User: The target is a LytTR family transcriptional regulator DNA-binding domain-containing protein from Pseudomonas, or possibly one domain of it: MKRTTVKALYRGKPVVWPVEQITHFQHADKYTVAHHIDGRELRLTDTIKVLADEFCRQFLLVNRGVLVARARIRQVMHAPERIEGAVYLEGVDNPLPCSRSRMPVVKDFLRCSA

The starting design is an 84-residue minibinder: GLLAQLADPRDREIYREMNREFIERVFEGLAREPSLAAVDRAYREVLREFPGEISPRVERVFRANYRQMREFFRRLFAKARAAQ

A model of the two together, with the target as the first chain:
Amino acid sequence: MKRTTVKALYRGKPVVWPVEQITHFQHADKYTVAHHIDGRELRLTDTIKVLADEFCRQFLLVNRGVLVARARIRQVMHAPERIEGAVYLEGVDNPLPCSRSRMPVVKDFLRCSA
Amino acid sequence: GLLAQLADPRDREIYREMNREFIERVFEGLAREPSLAAVDRAYREVLREFPGEISPRVERVFRANYRQMREFFRRLFAKARAAQ
């Protein structure tokens, strides 16, 4: 059974976030950071790989350590030959790196979700 | 985050509108020519063309966002050159 929330401790207190309020997960150092639509961050012990497998219907892996909400993908930069691309998510200030090998999947998703 | 530096809801709304326009122009410019100049041009155009007053608070936060965006693409382009 797959969960609909992520849970962690923040300043010693339990915090529970609905997955639909998360814009992306990004690997940072020894942990995964979940990013809330309102700008808050939550450190998780789950790996990106585990999250990607569990939430594959709702999230798309766009780079080794970057997992983004499919419904929030708005634009993707076409990557010139040797440059990684970038993806922009609704509600997130800065773009996220998108590996060249994953660009076709992201572009296909944008084409079909219009 | 940068948005959290803006306490006033109106400032936050203006910042969001400016940032959305900025991102759109950056991506359009990079599609034509993938260079830092596209990022810089998008920033100047948004500031020049935004319809309405931009408070010093919003401008400061928007400039910080621009610097972060520029550094993101600078690293991306530098990584591509190192891979050649």

Where do they meet?

Advisor: The binder's first and third helices lie across target strands carrying Met77, Ala86 and Tyr88, and loops carrying Glu84 and Asp93 to Pro95. Binder Phe27, Phe72 and Phe73 supply nonpolar packing, while Tyr15, Asn19, Asn65 and Gln68 make hydrogen bonds. All structures and outcomes here come from computation, not measurement.

User: Take this design as the template, the best so far. Comment on whether arginine in place of Gln5, with tryptophan in place of Leu76, favours or disfavours binding.

Advisor: It is predicted to do neither, so the template stays. Position 5 has no steady contact either way. On helix 3, Leu76 packs against target Ile83 and Glu84; tryptophan also reaches Met77, Ala79 and Pro80 and hydrogen-bonds to the Glu84 backbone. Packing lost by binder Phe27, Pro34 and Phe77 may offset this.

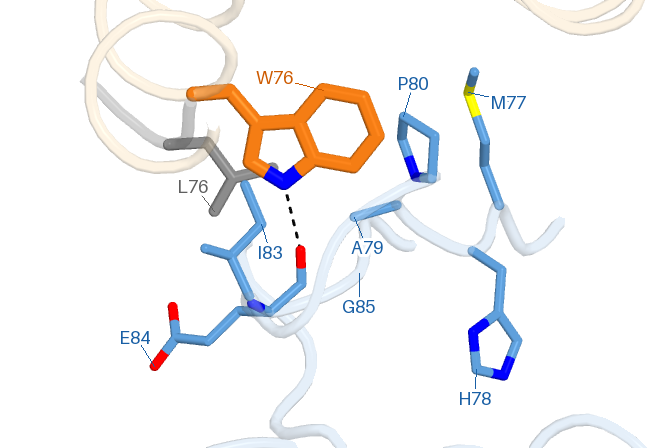
Tryptophan in place of Leu76 near target Met77 and Glu84, with the old side chain gray, the new one orange and target residues blue. In every panel, a dashed line is a polar contact in that particular model; the text follows the consensus of the predictions, so the two can differ.

User: Is a design with both those substitutions, plus aspartate in place of Glu24, a stronger binder?

Advisor: No, it is expected to bind about as well. On helix 1, Glu24 only grazes target Gln75, whereas aspartate hydrogen-bonds to it and forms a salt bridge with target Arg74. Binder Tyr15, Phe27 and Pro34 lose some packing, perhaps cancelling the gain.

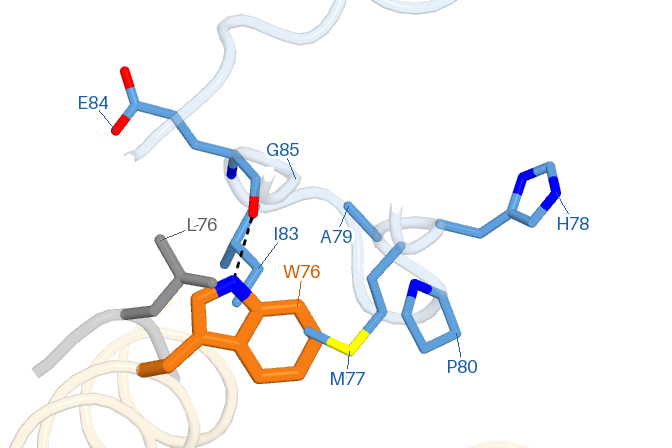
Tryptophan in place of Leu76, beside target Met77, Pro80 and Glu84.

User: State how glutamine in place of Asn65, with tryptophan in place of Leu76, alters the interaction.

Advisor: The predicted interaction is diminished, and no reliable pose emerges. Asn65, on helix 3, hydrogen-bonds to target Asn94, and a longer amide may fit poorly. Earlier designs tolerate the tryptophan, which casts suspicion on glutamine without isolating it.

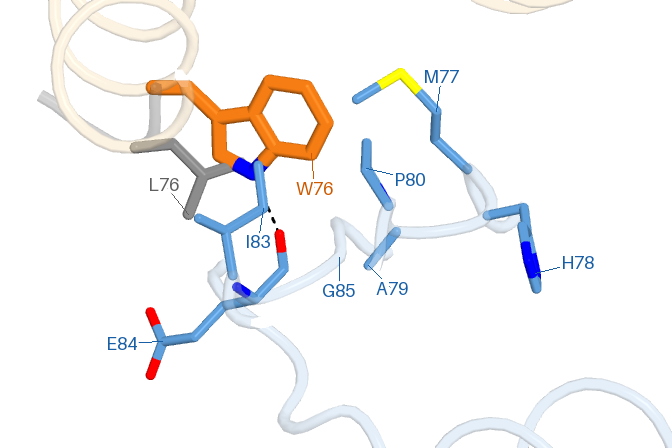
Tryptophan in place of Leu76, with target Met77 to Pro80 and Ile83 to Gly85.

User: Does leucine in place of Tyr15, with arginine in place of Leu76, favour binding?

Advisor: It disfavours predicted binding, leaving the pose uncertain. Leucine lacks the hydroxyl that lets Tyr15 hydrogen-bond to target Asp93, and arginine brings charge beside nonpolar target Ile83. Either could be responsible.

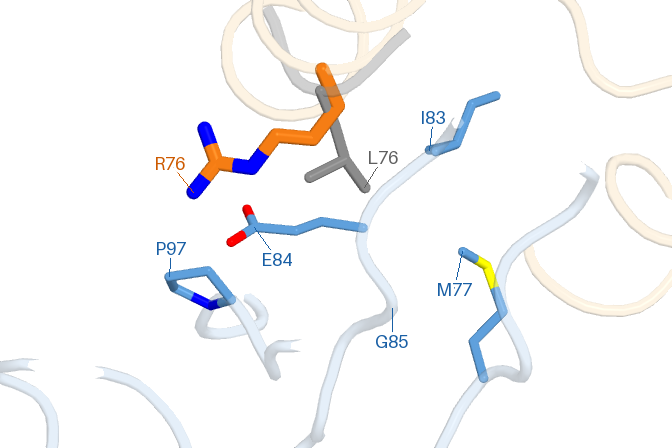
Arginine in place of Leu76, near target Ile83 and Glu84.

User: Do isoleucine in place of Phe72 and glutamine in place of Lys79 make a stronger binder?

Advisor: No, it is predicted to be far weaker, with no dependable pose. On helix 3, Phe72 covers target Ala86 and Pro95 to Pro97, while Lys79 pairs with target Glu84. Removing both a broad ring and a positive charge plausibly undermines that helix's hold.

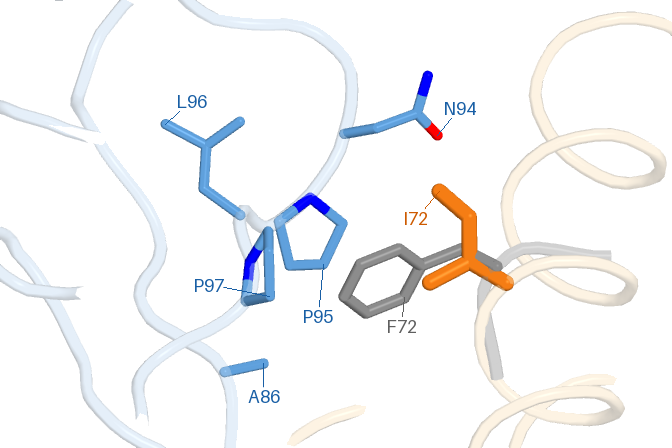
Isoleucine in place of Phe72, near target Ala86 and Pro95.

User: How does methionine in place of Leu30 alter the interaction?

Advisor: The modelled interaction is greatly enhanced, and this becomes the template. Both side chains pack from helix 1 against target Met77. Flexible, unbranched methionine may fit more closely, but the contacts alone do not explain so large a gain.

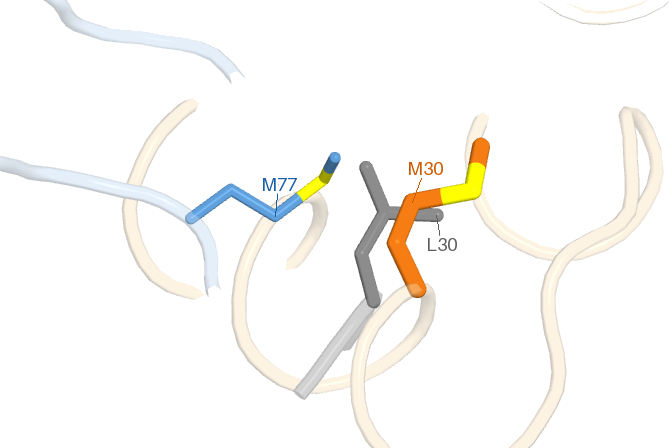
Methionine in place of Leu30, beside target Met77.

User: Comment on aspartate in place of Ala7, methionine in place of Ile23 and tryptophan in place of Leu76.

Advisor: Together they favour predicted binding, and all three enter the template. Position 7 stays out of steady contact. On helix 1, Ile23 touches only target Tyr88, while methionine extends to Asn94 and Pro95. Leu76 packs only on target Glu84 here; tryptophan spreads over Met77 to Ala79 and Glu84 to Ala86, bonding to the Glu84 backbone. The pose also shifts, and the binder's N-terminus meets target Asp38 and Gly39, so no single substitution can take the credit.

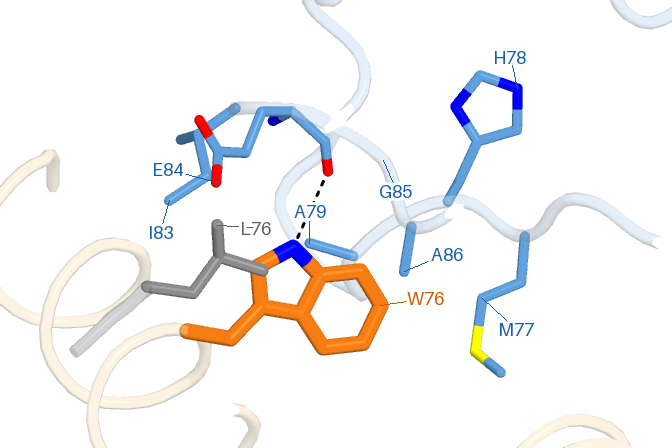
Tryptophan in place of Leu76, near target Met77, His78 and Ala86.

User: Is the design with glutamine in place of Met23 a stronger binder?

Advisor: No, it is expected to be much weaker. Glutamine hydrogen-bonds to target Tyr88 and the backbone of Val92 and Asp93, but gives up packing on Asn94 and Pro95. Since the side chains are similar in length, nonpolar contact seems more valuable here than added hydrogen bonds.

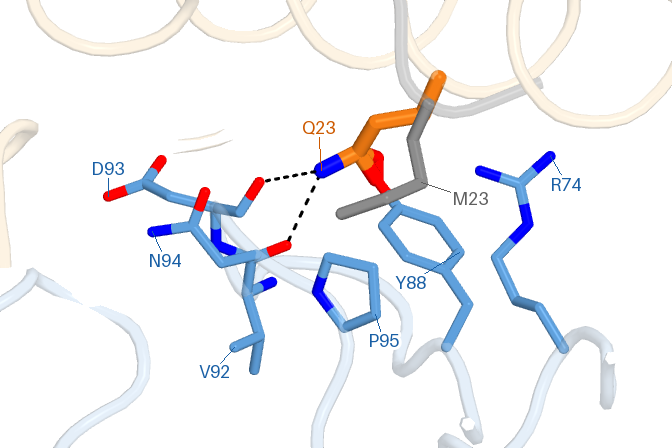
Glutamine in place of Met23, near target Tyr88 and Val92 to Pro95.

User: State the effect of valine in place of Ile14, isoleucine in place of Met23 and leucine in place of Trp76.

Advisor: The computed interaction is diminished. Position 14 has no steady contact before or after. Isoleucine retreats to target Tyr88 alone and leucine to target Glu84, while the binder's N-terminus leaves target Asp38 and Gly39. This suggests that Met23, Trp76 or both underlie the earlier gain.

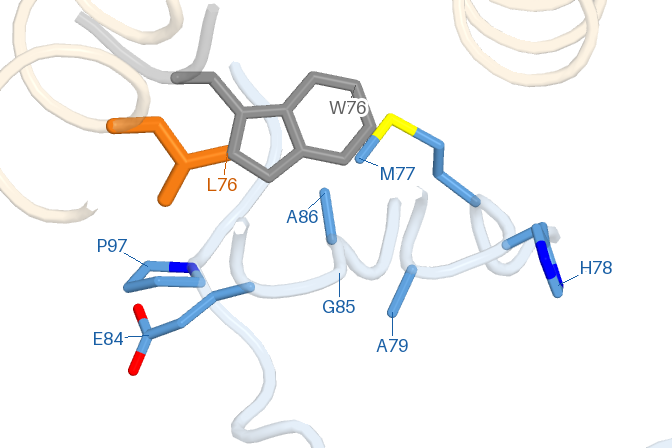
Leucine in place of Trp76, near target Met77 and Glu84.

User: Does valine in place of Phe22, with threonine in place of Ser35, favour or disfavour binding?

Advisor: The pair is predicted to favour it and joins the template. Neither position, in helix 1 and a loop respectively, steadily touches the target before or after. Binder Trp76 trades packing on target Glu84 for a hydrogen bond to the Gly85 backbone. The effect may be indirect, and the contacts leave its cause unclear.

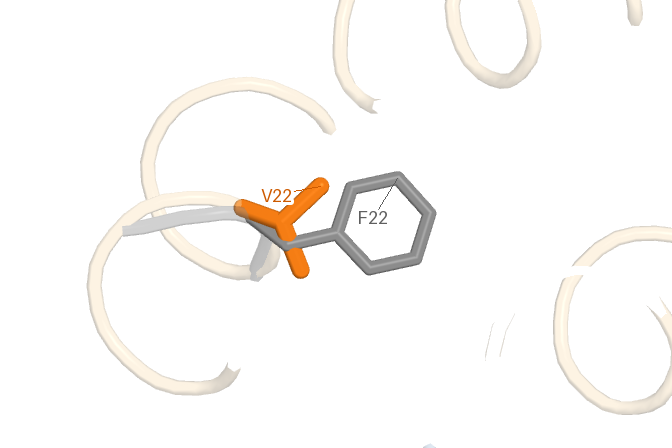
Valine in place of Phe22, with no target residue close enough to draw.

User: Is binding stronger with leucine in place of Glu21 and aspartate in place of Glu24?

Advisor: No, predicted binding is about the same, and the template stands. Position 21 makes no steady contact. Glu24 packs on target Tyr88, whereas aspartate hydrogen-bonds to it and pairs with target Arg74. Again that salt bridge comes with no net gain, perhaps because exposed charges are already well solvated.

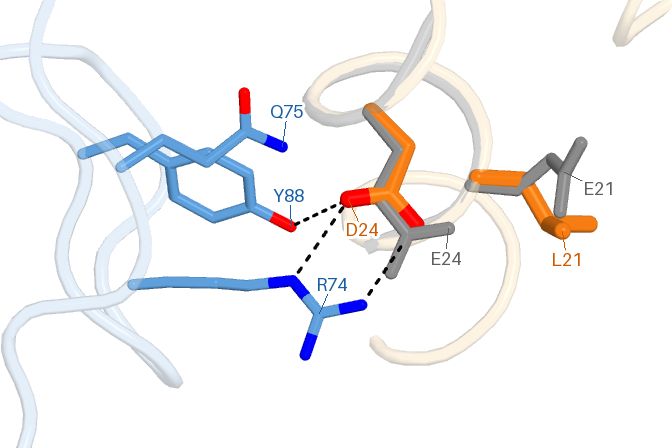
Aspartate in place of Glu24 and leucine in place of Glu21, with target Arg74, Gln75 and Tyr88.

User: State how valine in place of Met23 alters the interaction.

Advisor: It is sharply diminished in the prediction. Valine keeps target Tyr88 but misses Asn94 and Pro95, and binder Glu24, Phe27 and Trp76 lose contacts too. Being nonpolar is apparently insufficient without methionine's reach.

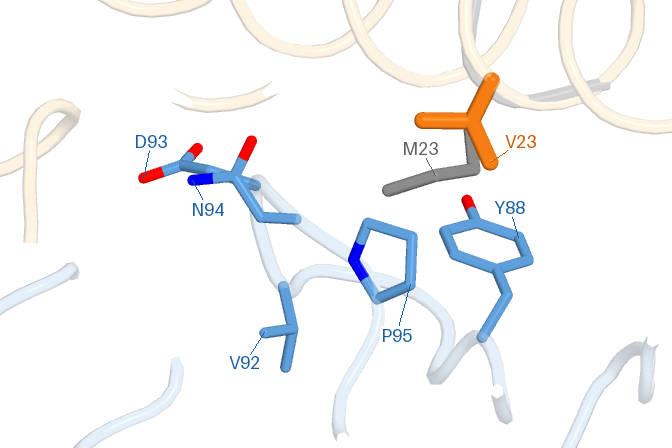
Valine in place of Met23, near target Tyr88, Asn94 and Pro95.

User: Comment on aspartate in place of Glu24, alanine in place of Ile54 and glutamine in place of Asn65.

Advisor: They strongly disfavour modelled binding. Aspartate repeats its previously tolerated bonds to target Arg74 and Tyr88. Glutamine still bonds to the target Asp93 backbone but loses the hydrogen bond to Asn94, as does binder Met69. That makes glutamine a suspect again, although shrinking Ile54, a loop residue without steady target contact, could disturb the binder's fold.

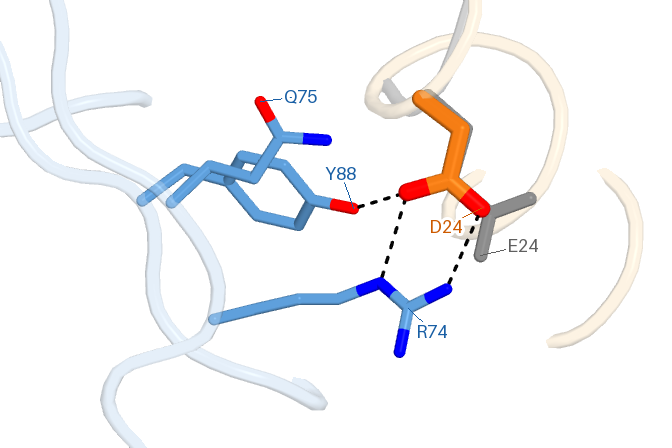
Aspartate in place of Glu24, near target Arg74 and Tyr88.

User: Do serine in place of Asn19, asparagine in place of Met23 and isoleucine in place of Met30 give a stronger binder?

Advisor: No, a far weaker one is predicted. Asn19 packs on target Asp93 and bonds to its backbone, but serine scarcely reaches it. Asparagine at 23 keeps only target Tyr88, while isoleucine still meets target Met77. Binder Asn65 and Gln68 also lose their bonds to target Asn94. The result fits a need for Met23, though the substitutions cannot be separated.

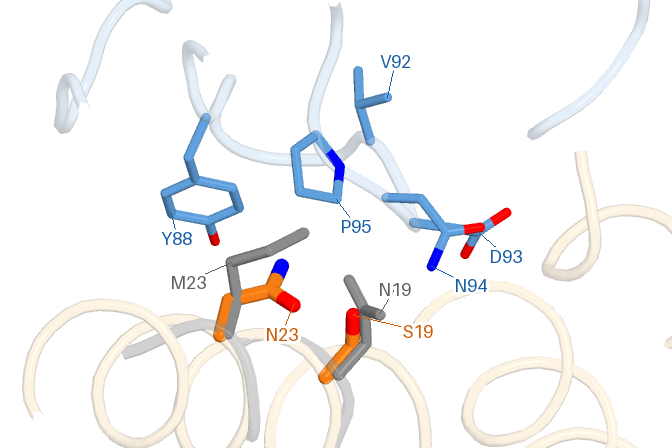
Asparagine in place of Met23 and serine in place of Asn19, near target Tyr88 and Asp93.

User: What does proline in place of Ala38 do to the interaction?

Advisor: It leaves the predicted interaction essentially unaltered, and the template is kept. This helix 2 position has no steady target contact either way. Proline can disrupt helices, but may be tolerated so near the start of one.

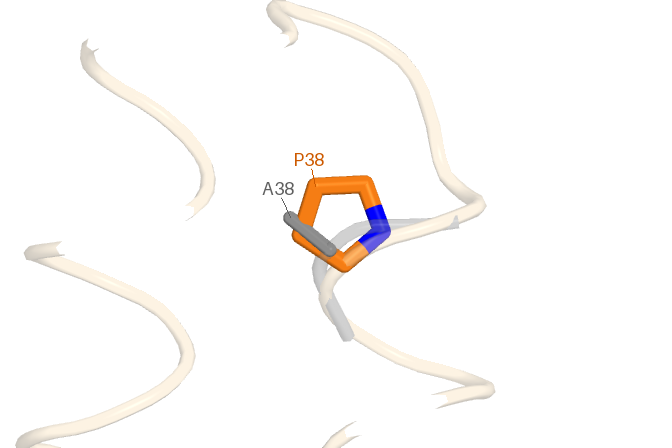
Proline in place of Ala38, with no target residue near enough to show.

User: Does glycine in place of Ala4, with methionine in place of Phe73, favour or disfavour binding?

Advisor: It is expected to do neither, so neither substitution is kept. Ala4, near the N-terminus, packs on target Gly39, which glycine only brushes. On helix 3, methionine retains Phe73's contact with target Met77 but loses Pro95. Other binder residues already cover that proline, which may explain the tolerance.

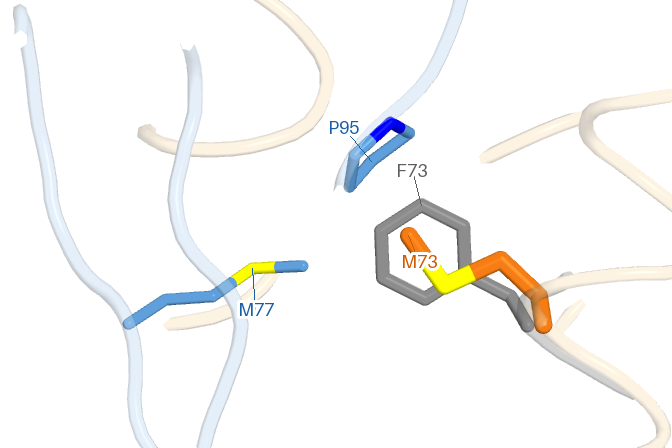
Methionine in place of Phe73, near target Met77 and Pro95.

User: Is a design with phenylalanine in place of Leu2, asparagine in place of Phe27 and isoleucine in place of Phe72 stronger?

Advisor: No, it is predicted to be much weaker, without a trustworthy pose. In the template, Leu2 touches target Asp93, Phe27 spans target Gln75 to Met77, Ala86 to Tyr88 and Pro95, and Phe72 covers target Ala86, Pro95 and Leu96. Losing both central rings probably strips away the main nonpolar packing, though no substitution is isolated.

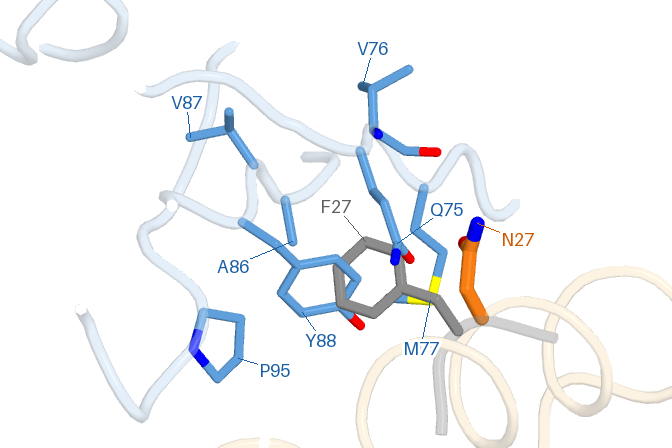
Asparagine in place of Phe27, near target Met77, Tyr88 and Pro95.

User: Which design is best overall, and what does this target want?

Advisor: The best carries Asp7, Val22, Met23, Met30, Thr35 and Trp76, and is predicted to bind far better than the start, with a confident interface: GLLAQLDDPRDREIYREMNREVMERVFEGMAREPTLAAVDRAYREVLREFPGEISPRVERVFRANYRQMREFFRRWFAKARAAQ

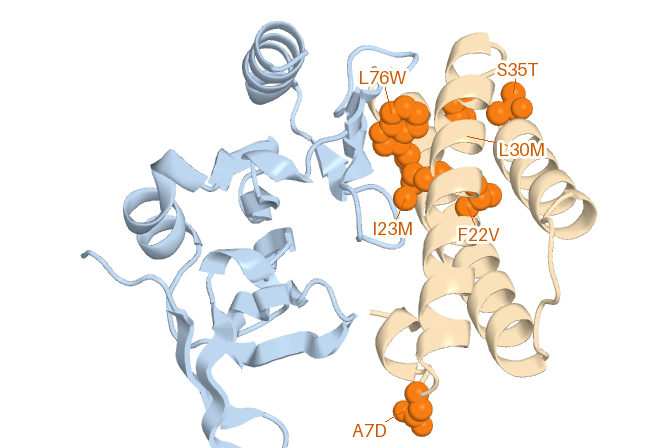
The whole final complex, with the target pale blue, the binder pale orange and side chains that differ from the start as orange spheres.

The predictions favour broad nonpolar coverage of target Met77, Ala86, Tyr88 and Pro95. The clearest preferences are binder Met30 against target Met77, and long, nonpolar Met23 reaching from target Tyr88 to Pro95. Evidence from combined substitutions supports aromatic rings at binder positions 27 and 72, and Trp76 for packing and backbone hydrogen bonds, although tryptophan brings no gain in the earliest designs.

Around this core, the predictions tentatively favour keeping binder Tyr15, Asn19 and Asn65 to hydrogen-bond with target Asp93 and Asn94, and Lys79 to pair with target Glu84. Designs gaining a salt bridge to target Arg74 show no benefit. The changes to avoid are short, branched or polar side chains at binder position 23 and, less certainly, glutamine at 65 or loss of the central phenylalanines.